The target is the putative RNA binding protein YcfA (HicA-like mRNA interferase family) from an unclassified Kribbella.

Target sequence: MICRLCCLVTRLTLVKAREVIRAIQRAGGTQTRQVGSHRRFRVDYTRPDGSPGIVFTTVPDHGGDIPIGTLASIEKALEPALGKGWLRG

Starting antibody Fv, numbered sequentially along each chain: VH: EVQLLESGPELVRLGASVKVSCKASGYIFTDHALYWVKQSHGKSLEWIGYIVTPSGKTSYNQKFKGKATLTVDKSSSTAFMHLNSLTSEDSAVYYCARLNRDDRTGKVESYWGQGTSVTVSS VL: DIVMTQAAPSVPVTPGESVSISCRSSKSLLNKDGKNYLYWFLQRPGQSPQLLIYRASNRYSGVPDRFSGSGSGTAFTLRISKVEAEDVGVYYCMQSYEPPFTFGGGTKLDVK

Predicted complex (target, then binder):
Amino acid sequence: MICRLCCLVTRLTLVKAREVIRAIQRAGGTQTRQVGSHRRFRVDYTRPDGSPGIVFTTVPDHGGDIPIGTLASIEKALEPALGKGWLRG
Amino acid sequence: EVQLLESGPELVRLGASVKVSCKASGYIFTDHALYWVKQSHGKSLEWIGYIVTPSGKTSYNQKFKGKATLTVDKSSSTAFMHLNSLTSEDSAVYYCARLNRDDRTGKVESYWGQGTSVTVSS
Amino acid sequence: DIVMTQAAPSVPVTPGESVSISCRSSKSLLNKDGKNYLYWFLQRPGQSPQLLIYRASNRYSGVPDRFSGSGSGTAFTLRISKVEAEDVGVYYCMQSYEPPFTFGGGTKLDVK
Repeated sequence: MICRLCCLVTRLTLVKAREVIRAIQRAGGTQTRQVGSHRRFRVDYTRPDGSPGIVFTTVPDHGGDIPIGTLASIEKALEPALGKGWLRG
Repeated sequence: EVQLLESGPELVRLGASVKVSCKASGYIFTDHALYWVKQSHGKSLEWIGYIVTPSGKTSYNQKFKGKATLTVDKSSSTAFMHLNSLTSEDSAVYYCARLNRDDRTGKVESYWGQGTSVTVSS
Repeated sequence: DIVMTQAAPSVPVTPGESVSISCRSSKSLLNKDGKNYLYWFLQRPGQSPQLLIYRASNRYSGVPDRFSGSGSGTAFTLRISKVEAEDVGVYYCMQSYEPPFTFGGGTKLDVK
């Protein structure tokens, strides 16, 4: 019971901008630009064929929760570098 | 407008070294890797290697390990290729190129410098 | 290394005619994602290479639709319908399936 509740709460805490930013940075992402409340992040990686890859996303840091659709877009944008489900599981 | 402007022609002696520059403009330099390509006169193109501009990580064609060294200067948005111990086989046109692939969409972008002629004289 | 072969070093053509340029690889370029990692470049006299076709059959932005790519595995073709005088140059295939990325020897389009 307690373990299941902790897992559920942990997944719910990734809805705020600061938690998403922290997750990107822990995964090796770097903030490259900020325009107003929008922070741009870059993650570089090496593809299996040895070619270089670089992916980007923008995180809206408005002080509120990030909409689910925006979270999905952020997760999808960095998926080539970080793997499927890297943000939300 | 994306531009890659390479340094001018070089006439160098056997055994010397040369450094070719590639100045990038019209895009964020640290958002893309840069490739270097050799073309000997009347011959095909050979991939030398690439440099990941934000990290400085390099990968070389084994044929060019020890011959070419790739570096970047982020503050000037410029990539460099250093060739050492020059022989007549190093006489060629050298291109820098931004060749990127978006794994999500499959779209590709291709931008090339104008080429730098290097002539190794005896 | 994957050897890329363009058997014809040149192909003569009359403006308005169609032409095909062949490229073969020593190894299949068909990846498990179902895509062939084969590119076509044109190098006009005195110019840098320019991308025409990526992943065997996709036209690069701004490339006229008279250029088309086909083939899979180890055999690929660039077709140019209704050749124009500006199409003169050397056509190179390149594989990006595995490093080192390698080019064919080139096929010169000799527009008469």

All structures and binding effects here are computed predictions, not experimental measurements.

Problem: What does light F101Q, in CDR-L3, do to the starting design?

Solution: Predicted binding is stronger. Phenylalanine rests against target S51, whereas glutamine hydrogen-bonds to the backbone of target D49. A polar amide probably suits this loop better than a ring. The mutant becomes the parent.

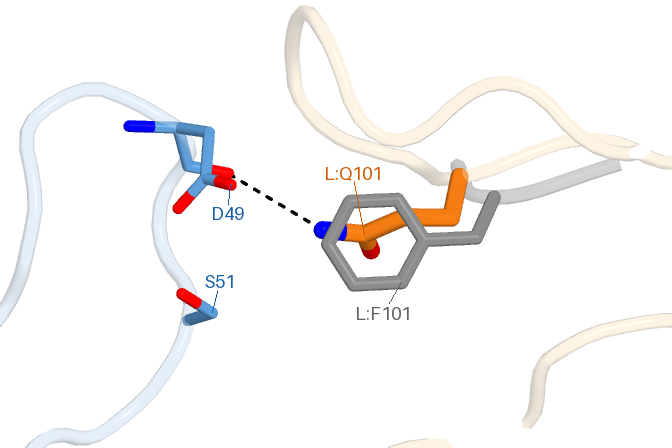
Light F101Q near target D49 and S51, with the old side chain gray, the new one orange and target residues blue. In every panel, a dashed line is a polar contact in that particular model; the description keeps to bonds found in a majority of the models.

Problem: How does heavy D103G, in CDR-H3, compare with this parent?

Solution: Predicted affinity is far lower, and the complex cannot be modelled reliably. The aspartate forms a salt bridge with target R47, hydrogen-bonds to Y45 and lies against R47 and P80. Glycine has no side chain for these jobs. The parent stays.

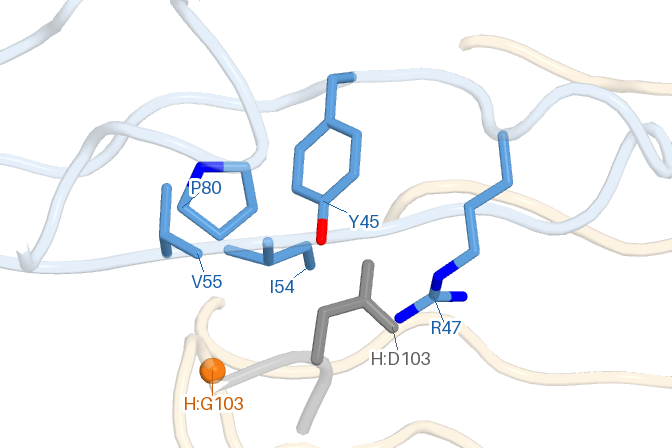
Heavy D103G, overlaid on the parent's pose, with target Y45, R47, I54, V55 and P80.

Problem: What follows from heavy Y35H, in CDR-H1?

Solution: Predicted binding is reduced. Both rings touch target P52, but light Q101 loses its bond to the target D49 backbone. The smaller histidine may support the neighbouring loop less well. Tyrosine is kept.

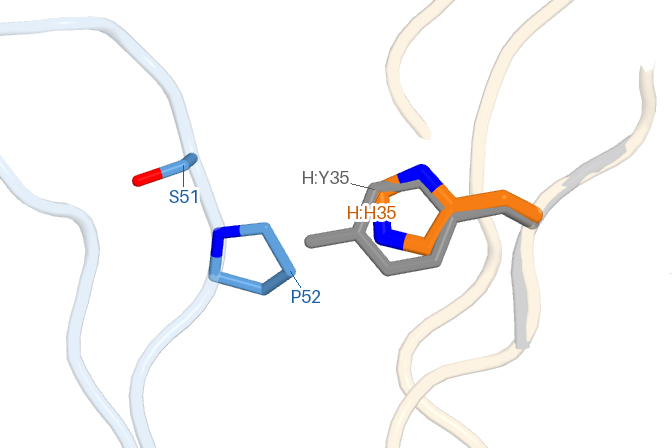
Heavy Y35H beside target S51 and P52.

Problem: How does heavy Y50L + R101F, spanning CDR-H2 and CDR-H3, fare?

Solution: It underperforms badly in silico, with no dependable binding mode. Heavy Y50 normally hydrogen-bonds to the target G50 backbone and covers S51 and P52. Heavy R101 pairs with target D49 and lies along R47, bonding to it through the backbone. Hydrophobic side chains cannot supply the tyrosine's bond or the salt bridge, but either replacement could be responsible. Neither is kept.

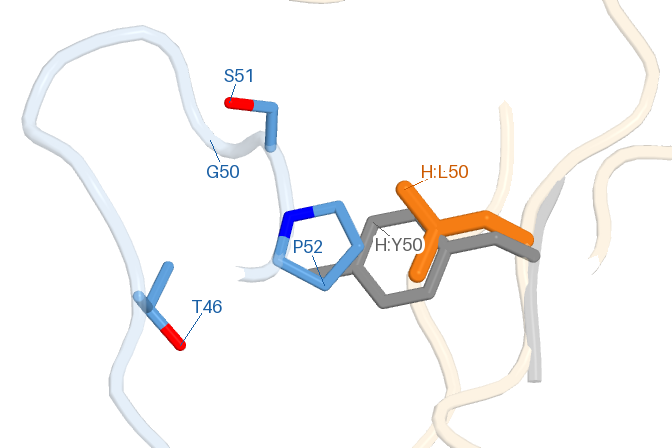
Heavy Y50L, overlaid on the parent's pose, with target T46, G50, S51 and P52.

Problem: What is the effect of heavy N100D + light Y97L, in CDR-H3 and CDR-L3?

Solution: Predicted affinity is higher. Heavy position 100 makes no consistent target contact in either form, and light position 97 only grazes target D49. Elsewhere, the heavy T30 backbone gains a hydrogen bond to target R42, and heavy K57 gains one to target T46. The benefit seems indirect and cannot be assigned to either replacement. Both carry forward.

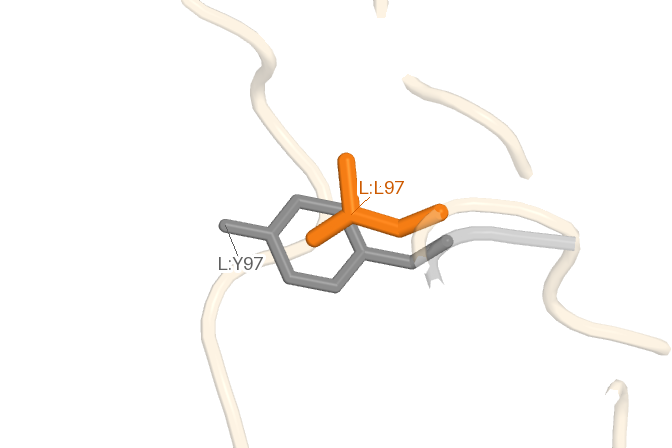
Light Y97L, with no target residue near enough to draw.

Problem: What happens with heavy V52I, in CDR-H2?

Solution: Predicted binding is weaker. Valine skims target D44, P52 and I54. Isoleucine presses on target P52, while heavy K57 loses its bond to target T46, so the extra methyl may nudge the loop aside. Valine remains.

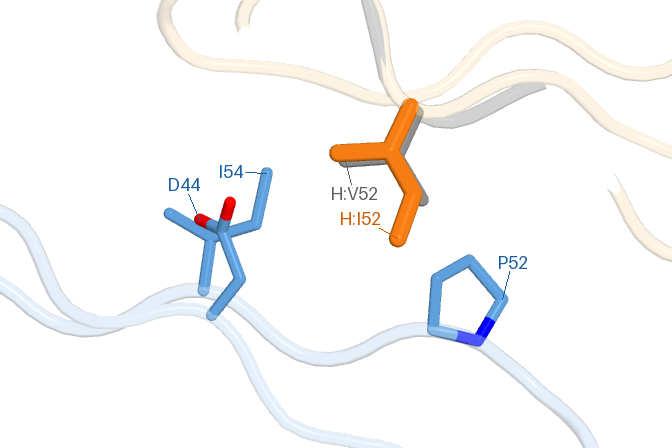
Heavy V52I near target D44, P52 and I54.

Problem: What does heavy R101G do?

Solution: The predicted effect is strongly negative. The backbone bond to target R47 survives, but the packing against it and the D49 salt bridge vanish, as does heavy T30's bond to target R42. Arginine's side chain apparently earns its place despite the nearby positive charge of target R47. The mutant is dropped.

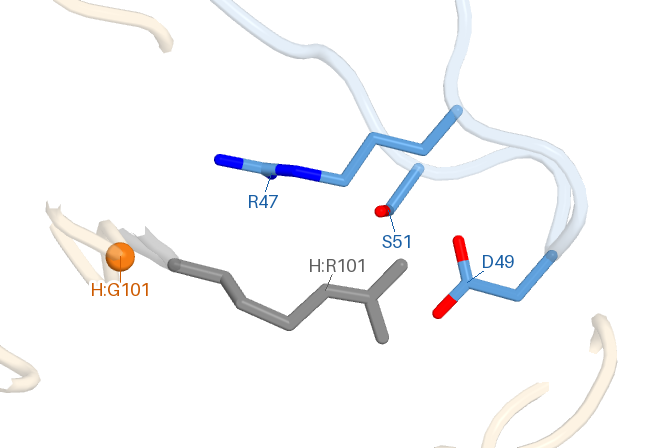
Heavy R101G with target R47, D49 and S51.

Problem: How does the charge reversal heavy R101D perform?

Solution: Predicted binding is much weaker, and no trustworthy pose emerges. Aspartate could in principle attract target R47, but it gives up the salt bridge and probably repels target D49. Arginine stays.

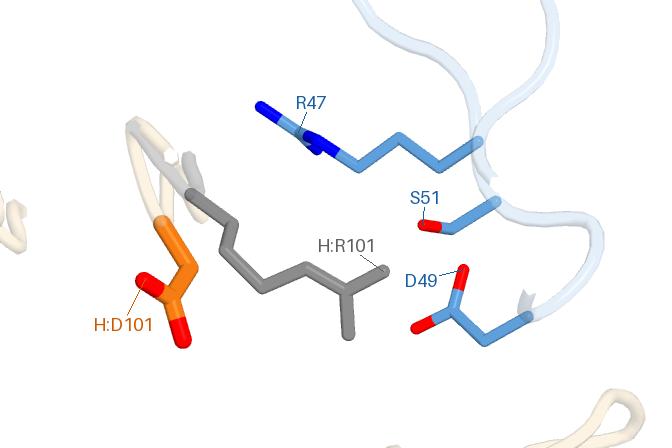
Heavy R101D with target R47, D49 and S51.

Problem: What comes of heavy Y50R + R101Y?

Solution: Predicted affinity falls sharply, leaving the antibody's placement uncertain. The exchange removes both the ring over target S51 and P52 and the charge beside target D49. Relocating those groups apparently does not compensate, though their separate effects are unknown. The parent stands.

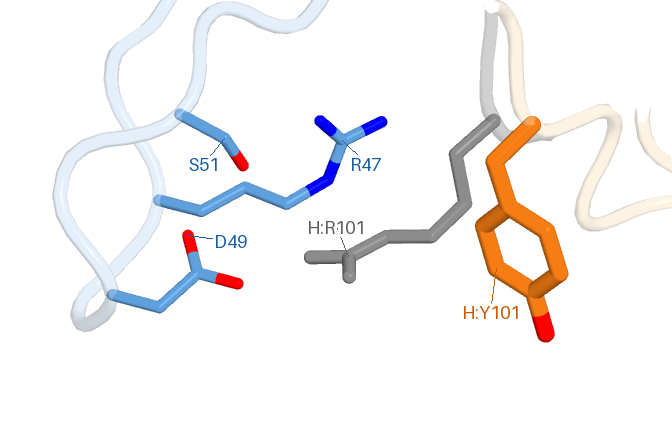
Heavy R101Y, overlaid on the parent's pose, with target R47, D49 and S51.

Problem: Does heavy T30S, in CDR-H1, change anything?

Solution: Predicted binding is essentially unchanged. Threonine's backbone hydrogen-bonds to target R42, whereas serine only brushes it, suggesting that this bond contributes little. Threonine is retained.

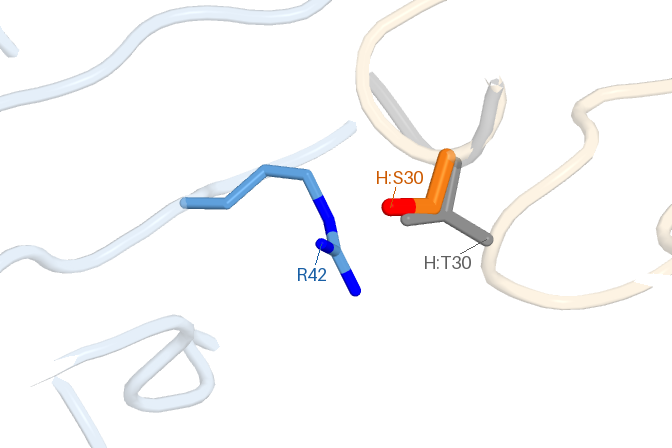
Heavy T30S beside target R42.

Problem: How does heavy A33G + R101S, in CDR-H1 and CDR-H3, compare?

Solution: Predicted binding is greatly reduced, without a reliable model of the complex. Glycine lacks the methyl that meets target P52, and serine cannot form the salt bridge to target D49. Earlier mutants suggest that losing arginine could suffice, so glycine's share is unclear. Both are discarded.

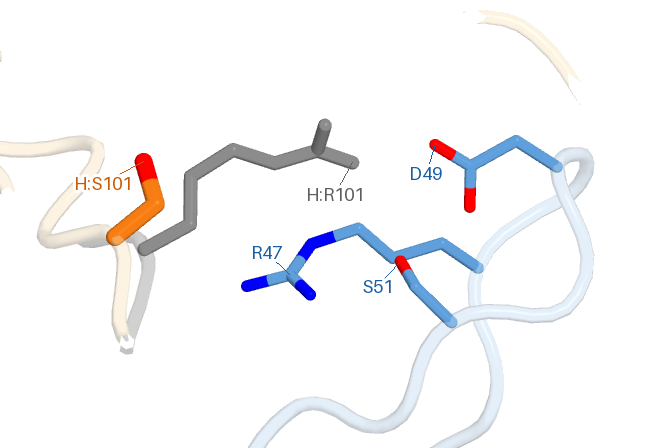
Heavy R101S, overlaid on the parent's pose, with target R47, D49 and S51.

Problem: What does heavy D103Y bring?

Solution: It greatly underperforms in silico and yields no convincing pose. Tyrosine can pack and hydrogen-bond, but it cannot pair charges with target R47 and may crowd Y45 and P80. Aspartate is kept.

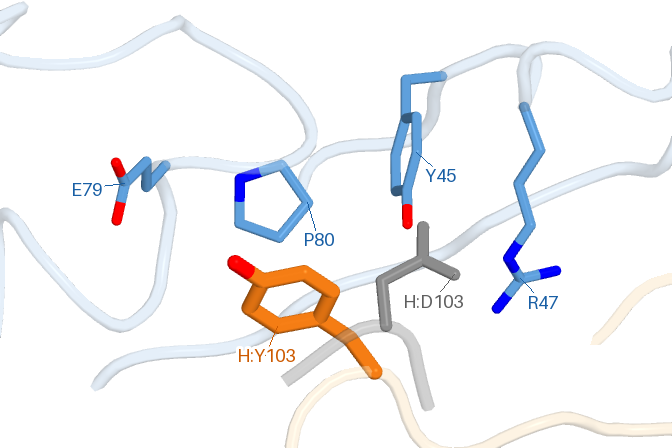
Heavy D103Y among target Y45, R47, E79 and P80.

Problem: How does heavy P54F, in CDR-H2, fare?

Solution: Predicted binding is improved. Proline touches target R42, while phenylalanine extends across target T30 and T32 as well. Its broad ring plausibly suits the threonine methyls and the arginine's long side chain. Light S96 also gains a hydrogen bond to target D49. This mutant is the new parent.

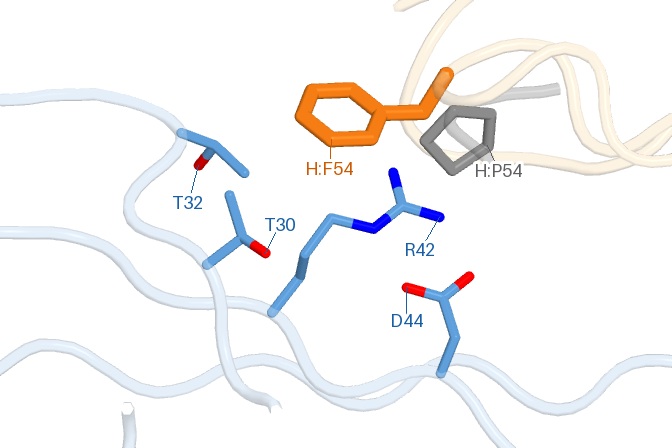
Heavy P54F with target T30, T32, R42 and D44.

Problem: What does heavy V52I + D103G do in this parent?

Solution: Predicted affinity is lower. Isoleucine again presses on target P52, and the bond from heavy K57 to target T46 again disappears. Glycine gives up aspartate's bonds and hardly reaches target Y45, R47 and P80. Heavy R101 gains a hydrogen bond to target S51. The drop is milder than for D103G earlier, perhaps because the improved parent provides other support. Neither replacement is adopted.

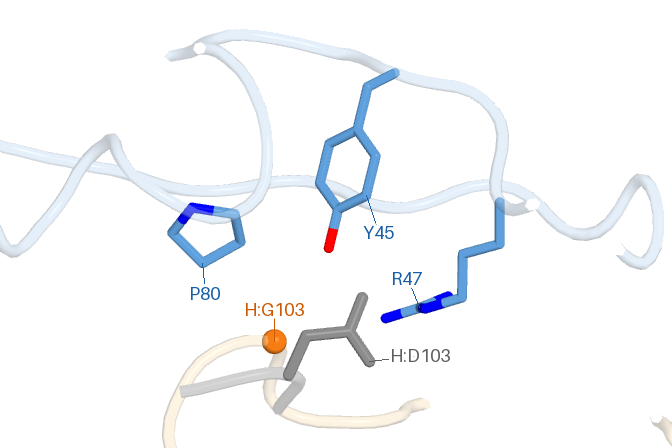
Heavy D103G with target Y45, R47 and P80.

Problem: What results from heavy Y50W + F54Y?

Solution: The predicted effect is about neutral. Tryptophan, which like tyrosine has a ring and a hydrogen-bond donor, preserves the bond to the target G50 backbone and the packing on S51 and P52. The new tyrosine holds target T32 and R42 but loses target T30. The pair seems tolerated, though opposing effects could cancel. The parent stays.

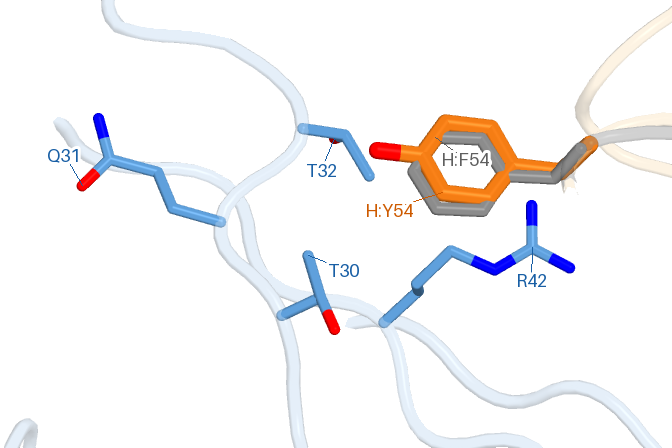
Heavy F54Y with target T30, Q31, T32 and R42.

Problem: How does light E98G, in CDR-L3, perform?

Solution: Predicted affinity stays about level. Both residues sit at the fringe of target D49. Light Q101 loses its bond to that residue's backbone, so the bond appears dispensable in this parent. Glutamate remains.

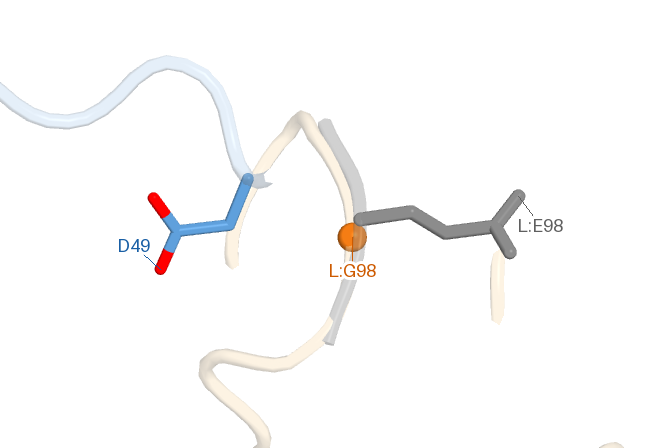
Light E98G near target D49.

Problem: What is the effect of heavy A33L?

Solution: Predicted binding is weaker. Leucine keeps alanine's contact with target P52 and adds I54, while light P99 gains contact with target S51. However, heavy Y35 leaves target P52, and heavy Y50 loses its G50 bond and S51 packing. The added bulk probably displaces these rings. Alanine is kept.

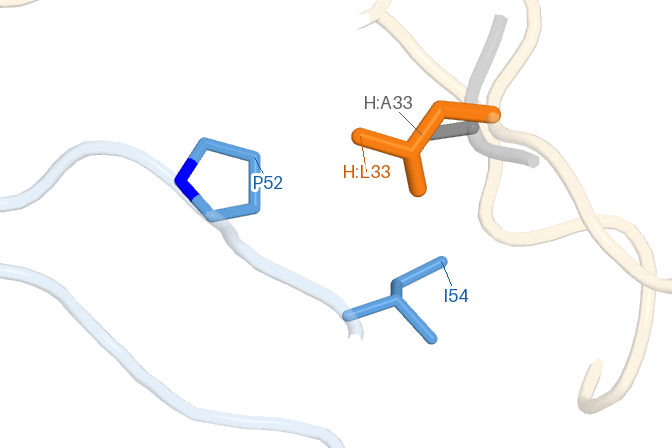
Heavy A33L beside target P52 and I54.

The best design carries heavy P54F + N100D and light Y97L + F101Q. Its predicted binding is far stronger than the starting design's, and its interface is modelled with confidence.

Final sequence: VH: EVQLLESGPELVRLGASVKVSCKASGYIFTDHALYWVKQSHGKSLEWIGYIVTFSGKTSYNQKFKGKATLTVDKSSSTAFMHLNSLTSEDSAVYYCARLDRDDRTGKVESYWGQGTSVTVSS VL: DIVMTQAAPSVPVTPGESVSISCRSSKSLLNKDGKNYLYWFLQRPGQSPQLLIYRASNRYSGVPDRFSGSGSGTAFTLRISKVEAEDVGVYYCMQSLEPPQTFGGGTKLDVK

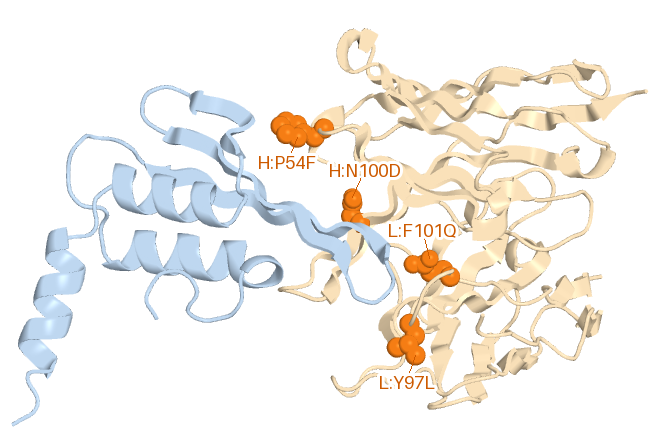
The final complex, with the target pale blue, the binder pale orange and side chains that differ from the start as orange spheres.

For this target, the predictions most clearly favor complementary charges in CDR-H3: arginine at heavy 101 for target D49, and aspartate at heavy 103 for target R47 and Y45. Around target P52, they favor compact heavy A33 and V52, tyrosine at heavy 35, and a hydrogen-bonding aromatic at heavy 50. An aromatic at heavy 54 suits the strand surface at target T32 and R42, and glutamine is preferred to phenylalanine at light 101. Heavy D100 and light L97 are supported only as a pair. Heavy D31 also forms a salt bridge with target R40, but its importance is untested.

The changes to avoid are removing either of those CDR-H3 charges, enlarging heavy 33 or 52, and putting histidine at heavy 35. Added packing is predicted to help where there seems to be room, but not where it disturbs neighbouring contacts.